The target is an HTH-type transcriptional regulator from Ruficoccus.

Target sequence: MSTAPADTSLGQTEREIIALMAGAVQMLDLPKSLGEIYGLLYVCEEPLCMDDIIKRLGISLGTASQGLKQLRAFRAVRTVEKPGRRCDYYEPETELRRLLGNILREQLQPRLDSGQEKLRQLKDRLREEPDSARQAHLRQRVDKLFRWHANASRLLPLLSTLMKT

Starting minibinder sequence: SEELVRRLERIVERYEREAEELAREYERAAEELEREGGSEEARRELEREALFAAAFLFAKYPTEYLKVLEEAA

Computed backbone of the complex, before any changes:
Amino acid sequence: MSTAPADTSLGQTEREIIALMAGAVQMLDLPKSLGEIYGLLYVCEEPLCMDDIIKRLGISLGTASQGLKQLRAFRAVRTVEKPGRRCDYYEPETELRRLLGNILREQLQPRLDSGQEKLRQLKDRLREEPDSARQAHLRQRVDKLFRWHANASRLLPLLSTLMKT
Amino acid sequence: SEELVRRLERIVERYEREAEELAREYERAAEELEREGGSEEARRELEREALFAAAFLFAKYPTEYLKVLEEAA
Repeated sequence: MSTAPADTSLGQTEREIIALMAGAVQMLDLPKSLGEIYGLLYVCEEPLCMDDIIKRLGISLGTASQGLKQLRAFRAVRTVEKPGRRCDYYEPETELRRLLGNILREQLQPRLDSGQEKLRQLKDRLREEPDSARQAHLRQRVDKLFRWHANASRLLPLLSTLMKT
Repeated sequence: SEELVRRLERIVERYEREAEELAREYERAAEELEREGGSEEARRELEREALFAAAFLFAKYPTEYLKVLEEAA
């Protein structure tokens, strides 16, 4: 155990944290590579450049580039200037509550908004079918889903704001 | 169409069950902290942890719901 090259030096705890982040982002319908990149930056003591990330995770340049672009859009990572260095270095947002709030606002909000229209279209299609007890019951079920969706849309901005504190 | 509605309903039901379970866990933890004479800071920390867990459930289950809805459209 005399050497710990940057590309092979992750301990078991660090690998577990990276895997946890990968699983969490997959639950949120995001590529696991985002969680791996963020998790690596989270466990490291210093900012990493893209080449460090590629080497330590064994991912492609394309995966790292696209992943960092998306993580920056969520404000999950930020660039750090290093004097005398030619590449950008990245460090993570360490407040997980703030990160989750950013994801709610940037990822989930637009999909909820467009989904409300899709539910309205379903509701309208069911109203065009002949009246029957079965169709009336189905329309009531869709109305309930529509209300659930609307409530979720109203709750999201509040949660996102509370996560900033 | 009816199958779509059923799939969406099951996701909402799972969310509601897990959210209710989280609420009960928080209530038990809050009662335990009060019995122990916990500080105001300990109460705020518990609240922040509960809020994070609730927000994650809120992100997880609407995400599953939206995937189903988007695929059907």

All structures and binding effects described here are computed predictions, and none has been measured.

## Mutant 1

What is the expected effect of the binder edit Tyr15→Phe? Binding is predicted to stay about the same. Either ring, on the binder's first helix, rests against target Trp148, which suggests that the tyrosine hydroxyl adds little. The starting design remains the parent, the best design so far and the basis for the next mutant.

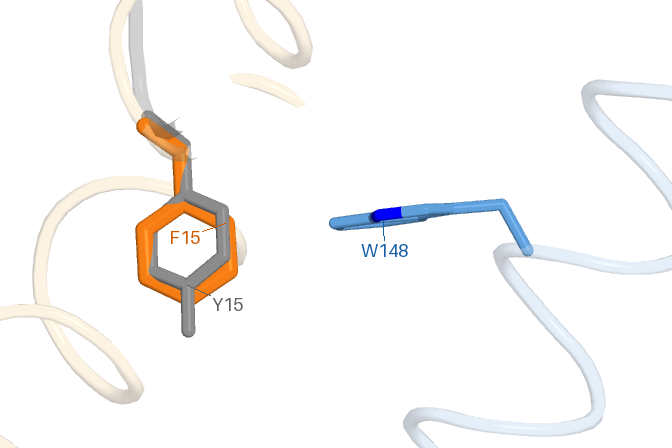
Tyr15→Phe beside target Trp148, with the old side chain in gray, the new one in orange and the target in blue. Only one of the repeated predictions is pictured each time, with dashes for its possible hydrogen bonds; the description keeps to bonds found in a majority of the models.

## Mutant 2

Does Glu9→Gln/Phe52→Leu compromise recognition of the target? No, predicted recognition is essentially unaffected. Binder Gln9 replaces a salt bridge to target Arg141 with a hydrogen bond and leaves target Leu145, while binder Glu2 also loses its bridge to that arginine. On the second helix, Leu52 keeps target Leu96 and Arg97 but no longer reaches Leu100 or Met163. New contacts, from binder Val5 to target Val142 and binder Ala55 to target Leu159, may compensate. Neither edit is kept.

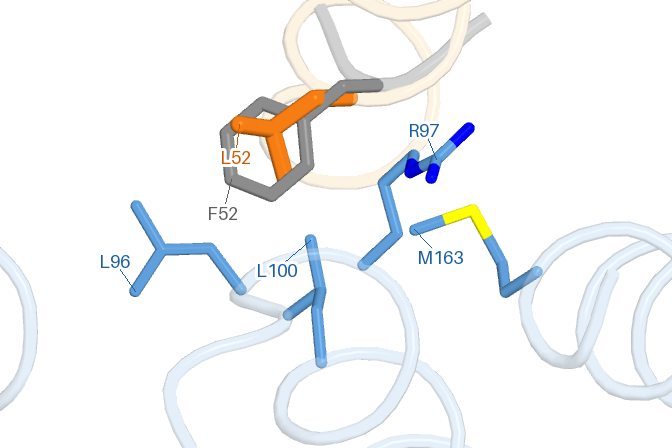
Phe52→Leu among target Leu96, Arg97, Leu100 and Met163.

## Mutant 3

How does Glu2→Asp/Phe52→Met affect the thermodynamic favourability of binding? It is computed to change little. Near the start of the binder, the shorter Asp2 loses target Leu138 but preserves the salt bridge to Arg141. Binder Met52 retains target Leu96, Arg97 and Leu100, giving up Met163. Conserving the charge at one site and the hydrophobic character at the other may explain the even result. The parent is unchanged.

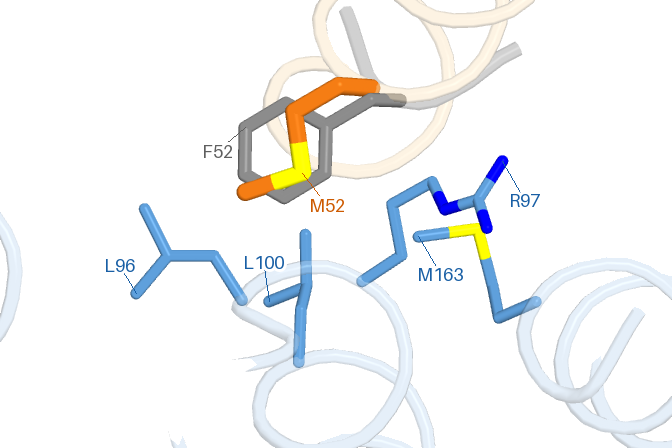
Phe52→Met with target Leu96, Arg97, Leu100 and Met163.

## Mutant 4

What is Phe52→Glu expected to do to binding? It is expected to have no appreciable effect. The glutamate gives up the ring's hydrophobic contacts with target Leu96, Leu100 and Met163, but stays against Arg97 and forms a salt bridge with it. The charge pair may offset the lost packing, or that packing may simply contribute little. The edit is not carried forward.

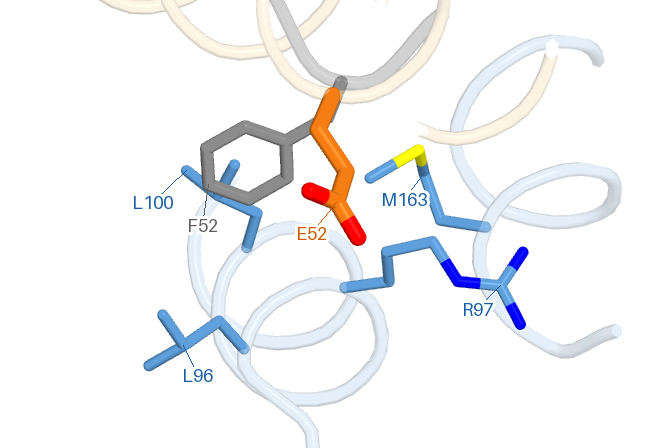
Phe52→Glu near target Leu96, Arg97, Leu100 and Met163.

## Mutant 5

Is recognition of the target compromised by Tyr65→His? Yes, predicted recognition suffers. Tyr65, on the binder's second helix, lies against target Trp148 and His149, whereas histidine touches only Trp148. Nearby binder residues Lys60, Pro62 and Thr63 also lose target Met27, Leu108 and Leu28, respectively. A smaller, more polar ring probably fills this site less well and loosens its neighbours. The parent keeps Tyr65.

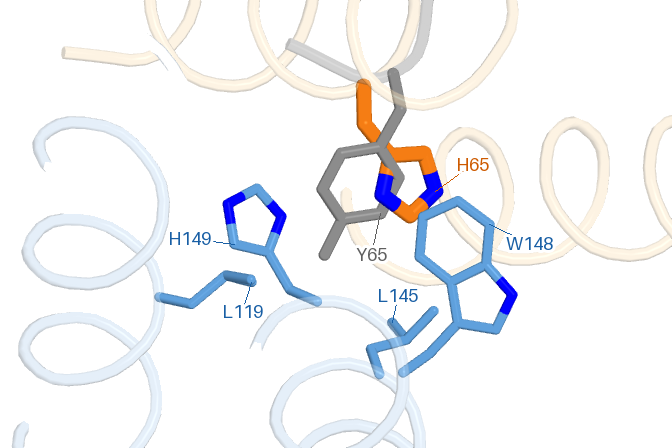
Tyr65→His with target Leu119, Leu145, Trp148 and His149.

## Mutant 6

What happens to the favourability of binding with Lys60→Glu/Lys67→Asp? It is predicted to go down. Both edits lie on the second helix, where position 60 touches target Met27 with either side chain. Binder Lys67 pairs with target Asp29, whereas Asp67 puts a like charge beside it and bridges to target Arg111 instead. Repulsion is a plausible cause, although the two charge reversals are not tested apart. Both are dropped.

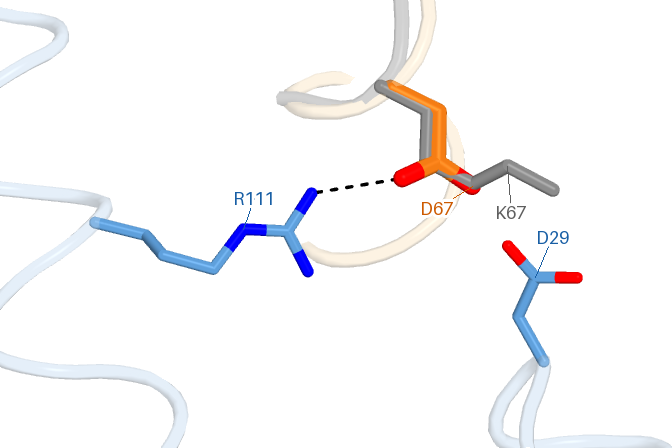
Lys67→Asp with target Asp29 and Arg111.

## Mutant 7

In short, what effect should Phe52→Gln have on binding? Predicted binding is much like the parent's. Of the phenylalanine's partners, glutamine keeps only target Arg97, and it has no charge to form a salt bridge. Since leucine, methionine and glutamate are tolerated too, the aromatic packing at binder position 52 appears dispensable. With no gain, the parent stays as it is.

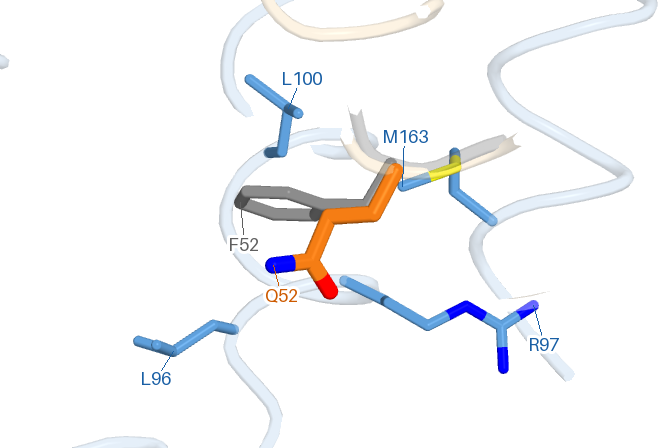
Phe52→Gln alongside target Leu96, Arg97, Leu100 and Met163.

## Mutant 8

Does Leu51→Lys impair recognition of the target? No, modelled recognition is about the same. This second-helix leucine touches target Leu162 and Met163, and lysine keeps only Leu162. The hydrocarbon portion of lysine may stand in for part of the leucine. The edit is not adopted.

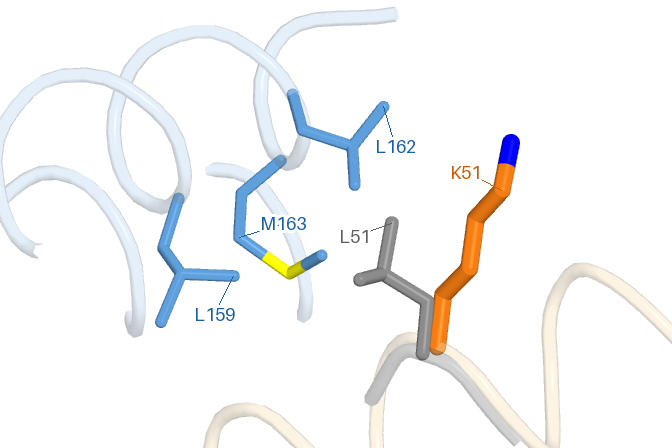
Leu51→Lys near target Leu159, Leu162 and Met163.

## Mutant 9

How is the favourability of binding affected by Glu2→Lys/Leu8→Phe? It is predicted to fall sharply. In the parent's first helix, Glu2 touches target Leu138 and pairs with Arg141, while binder Leu8 rests on target Leu145. The mutant cannot be placed reliably on the target, so its contacts are unknown. Lysine might repel the arginine, and phenylalanine might crowd a site suited to leucine, but neither can be blamed alone. Both are discarded.

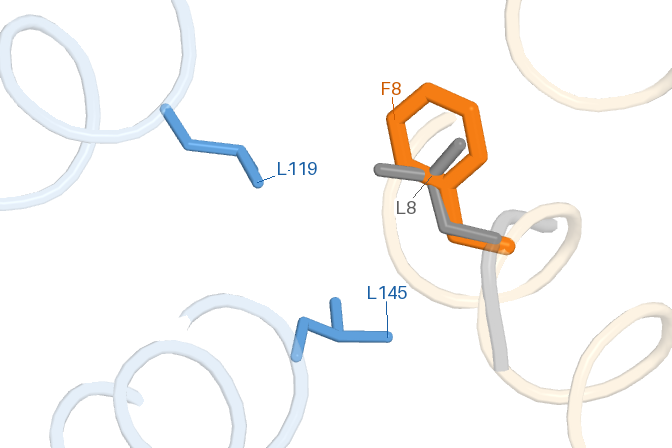
Leu8→Phe laid onto the parent's pose, with target Leu119 and Leu145.

## Mutant 10

What is the expected effect of Val12→Glu on binding? It is expected to diminish binding greatly. Val12, on the binder's first helix, sits against target Trp148. No trustworthy arrangement of the complex emerges with glutamate. A likely reason is the cost of taking a charged group out of water to face a largely nonpolar ring. The parent keeps its valine.

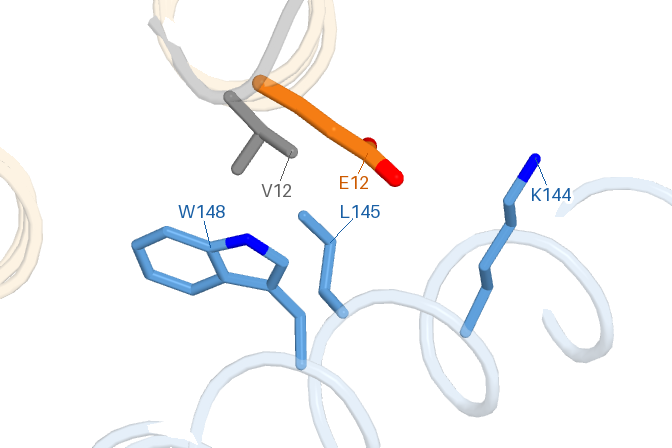
Val12→Glu overlaid on the parent's pose, with target Lys144, Leu145 and Trp148.

## Mutant 11

Does Val12→Leu/Tyr65→Phe compromise recognition? Yes, recognition is predicted to weaken. Both new side chains still touch target Trp148, but binder Phe65 trades target His149 for Leu119 and Leu145. Other contacts slip, including binder Phe58 with target Leu155 and binder Lys60 with target Met27. Leucine's different shape, the missing hydroxyl or both could be responsible. Neither edit goes forward.

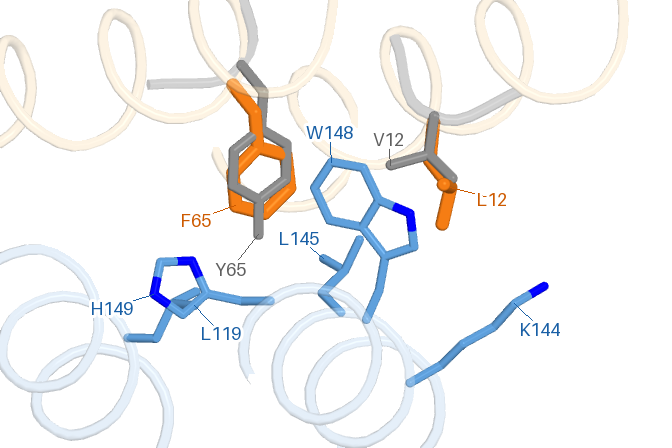
Val12→Leu/Tyr65→Phe with target Leu119, Lys144, Leu145, Trp148 and His149.

## Mutant 12

How does the favourability of binding respond to Val12→Ile/Lys67→Arg? It is predicted to go up. Binder Ile12 stays on target Trp148, and binder Arg67 keeps the salt bridge to target Asp29, though without lysine's packing against it. Elsewhere, binder Ala55 gains target Leu159, while binder Glu9 stops packing against target Arg141 and Leu145.

These contacts do not clearly explain the gain. Isoleucine adds nonpolar surface while keeping valine's branch at the beta carbon, and arginine pairs well with carboxylates, so either edit could help. Both are carried forward in the new parent.

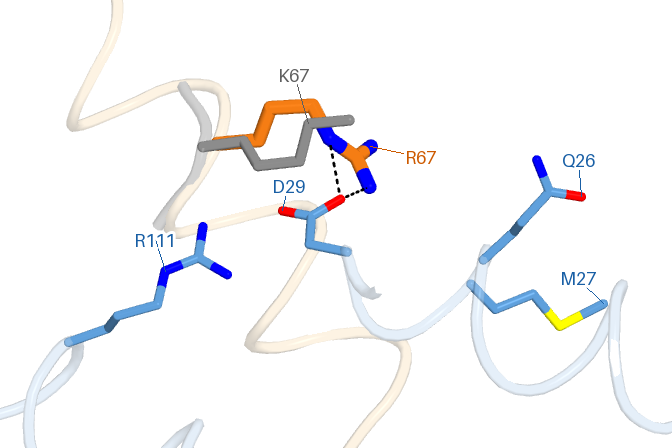
Lys67→Arg with target Gln26, Met27, Asp29 and Arg111.

## Mutant 13

What should Leu69→Thr do to binding? It is predicted to weaken binding severely. Leu69, near the end of the binder's second helix, lies across target Gly115, Lys118 and Leu119. With threonine, the binder's placement is too uncertain to read contacts from. Leucine plausibly fills the space left by the glycine, whereas threonine is shorter, more polar and less suited to a helix. The parent retains Leu69.

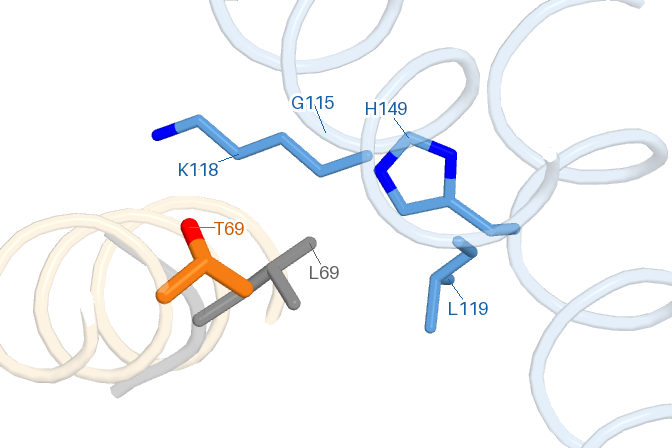
Leu69→Thr superimposed on the parent's pose, with target Gly115, Lys118, Leu119 and His149.

## Mutant 14

Is recognition impaired by Ala55→Gln/Lys60→Arg? Yes, computed recognition declines. Ala55, on the binder's second helix, sits among target Leu100, Leu159 and Met163. Glutamine exchanges Leu159 for Leu104 and hydrogen-bonds to the backbone of target Arg97, but binder Leu51 and Phe52 lose target Leu162 and Met163, respectively. Binder Arg60 touches target Met27 as lysine does. A larger polar group may fit poorly in this hydrophobic patch, though its effect is not isolated. Neither edit is kept.

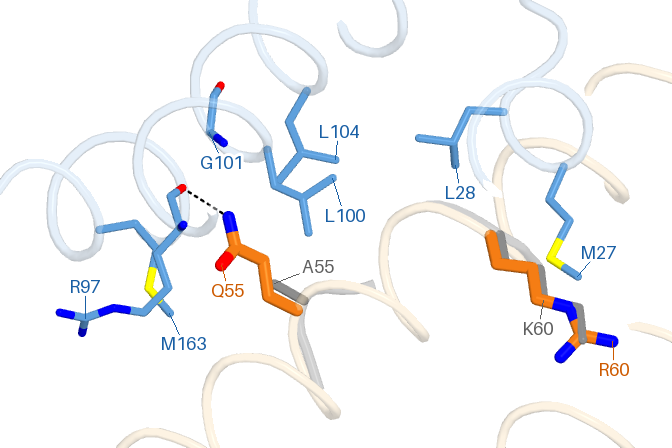
Ala55→Gln/Lys60→Arg with target residues including Met27, Arg97, Leu100, Leu104 and Met163.

## Mutant 15

How does Ile12→Met affect the favourability of binding? Its predicted favourability drops. Methionine keeps target Trp148 and also reaches Lys144, and binder Glu9 regains its packing against target Arg141 and Leu145. However, binder Tyr65 now touches target Leu119 and loses the hydrogen bond it makes to target His149 in the parent. The long, flexible side chain may disturb the fit around the tryptophan despite adding contacts. Ile12 stays.

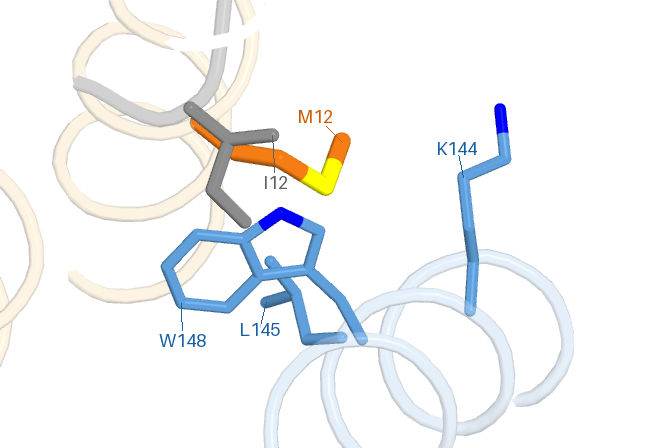
Ile12→Met beside target Lys144, Leu145 and Trp148.

## Mutant 16

What is the expected effect of Pro62→Val on binding? It is expected to enhance binding. Pro62 lies within the binder's second helix and touches target Leu108. Valine keeps that contact and adds target Leu112, although binder Ala55 loses target Leu100. The gain may come from fuller hydrophobic packing, from restoring the backbone amide hydrogen that proline lacks, or from both. The edit is kept.

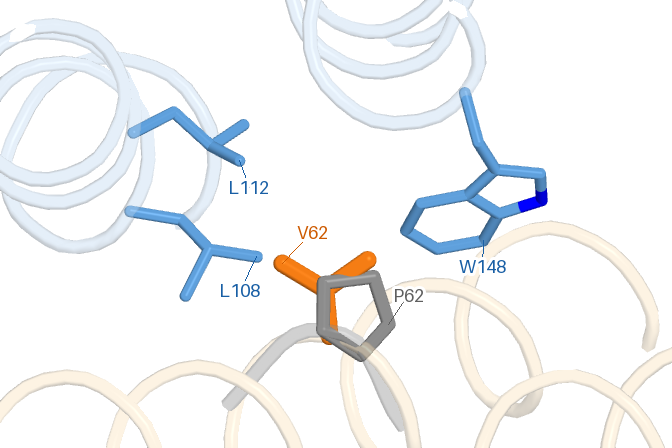
Pro62→Val with target Leu108, Leu112 and Trp148.

## The resulting design

The best design overall is mutant 16, which carries Val12→Ile/Pro62→Val/Lys67→Arg and is predicted to bind far better than the starting design, with a confidently modelled interface.

Final sequence: SEELVRRLERIIERYEREAEELAREYERAAEELEREGGSEEARRELEREALFAAAFLFAKYVTEYLRVLEEAA

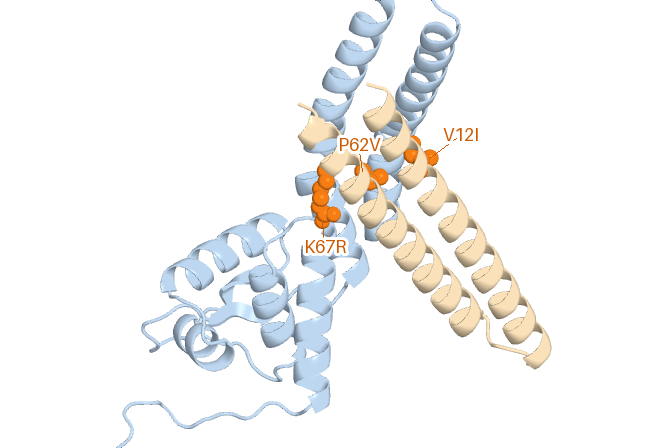
The whole final complex, with the target in pale blue, the binder in pale orange and the side chains from Val12→Ile/Pro62→Val/Lys67→Arg as orange spheres.

## What this target wants from a binder

The predictions favor a well-fitted hydrophobic face spread over two helices. Against target Trp148, they favor a nonpolar, beta-branched residue at binder position 12 and tyrosine at 65, which also reaches target His149. They prefer valine to proline at binder position 62, facing target Leu108 and Leu112, and leucine to threonine at 69, facing target Gly115 and Leu119. Binder Phe56 and Phe58 make broad hydrophobic contacts, but no edit tests them.

On the less direct evidence of paired edits, the predictions favor a positive residue at binder position 67 opposite target Asp29, an acidic one at binder position 2 opposite target Arg141, and keeping binder Leu8 and the small Ala55. Binder positions 15, 51 and 52 tolerate the replacements tried without benefiting from them.

The clearest things to avoid, by these predictions, are glutamate or methionine at binder position 12, histidine at 65 and threonine at 69. Like charges facing target Asp29 or Arg141, and extra bulk at binder positions 8 or 55, are probably best avoided too.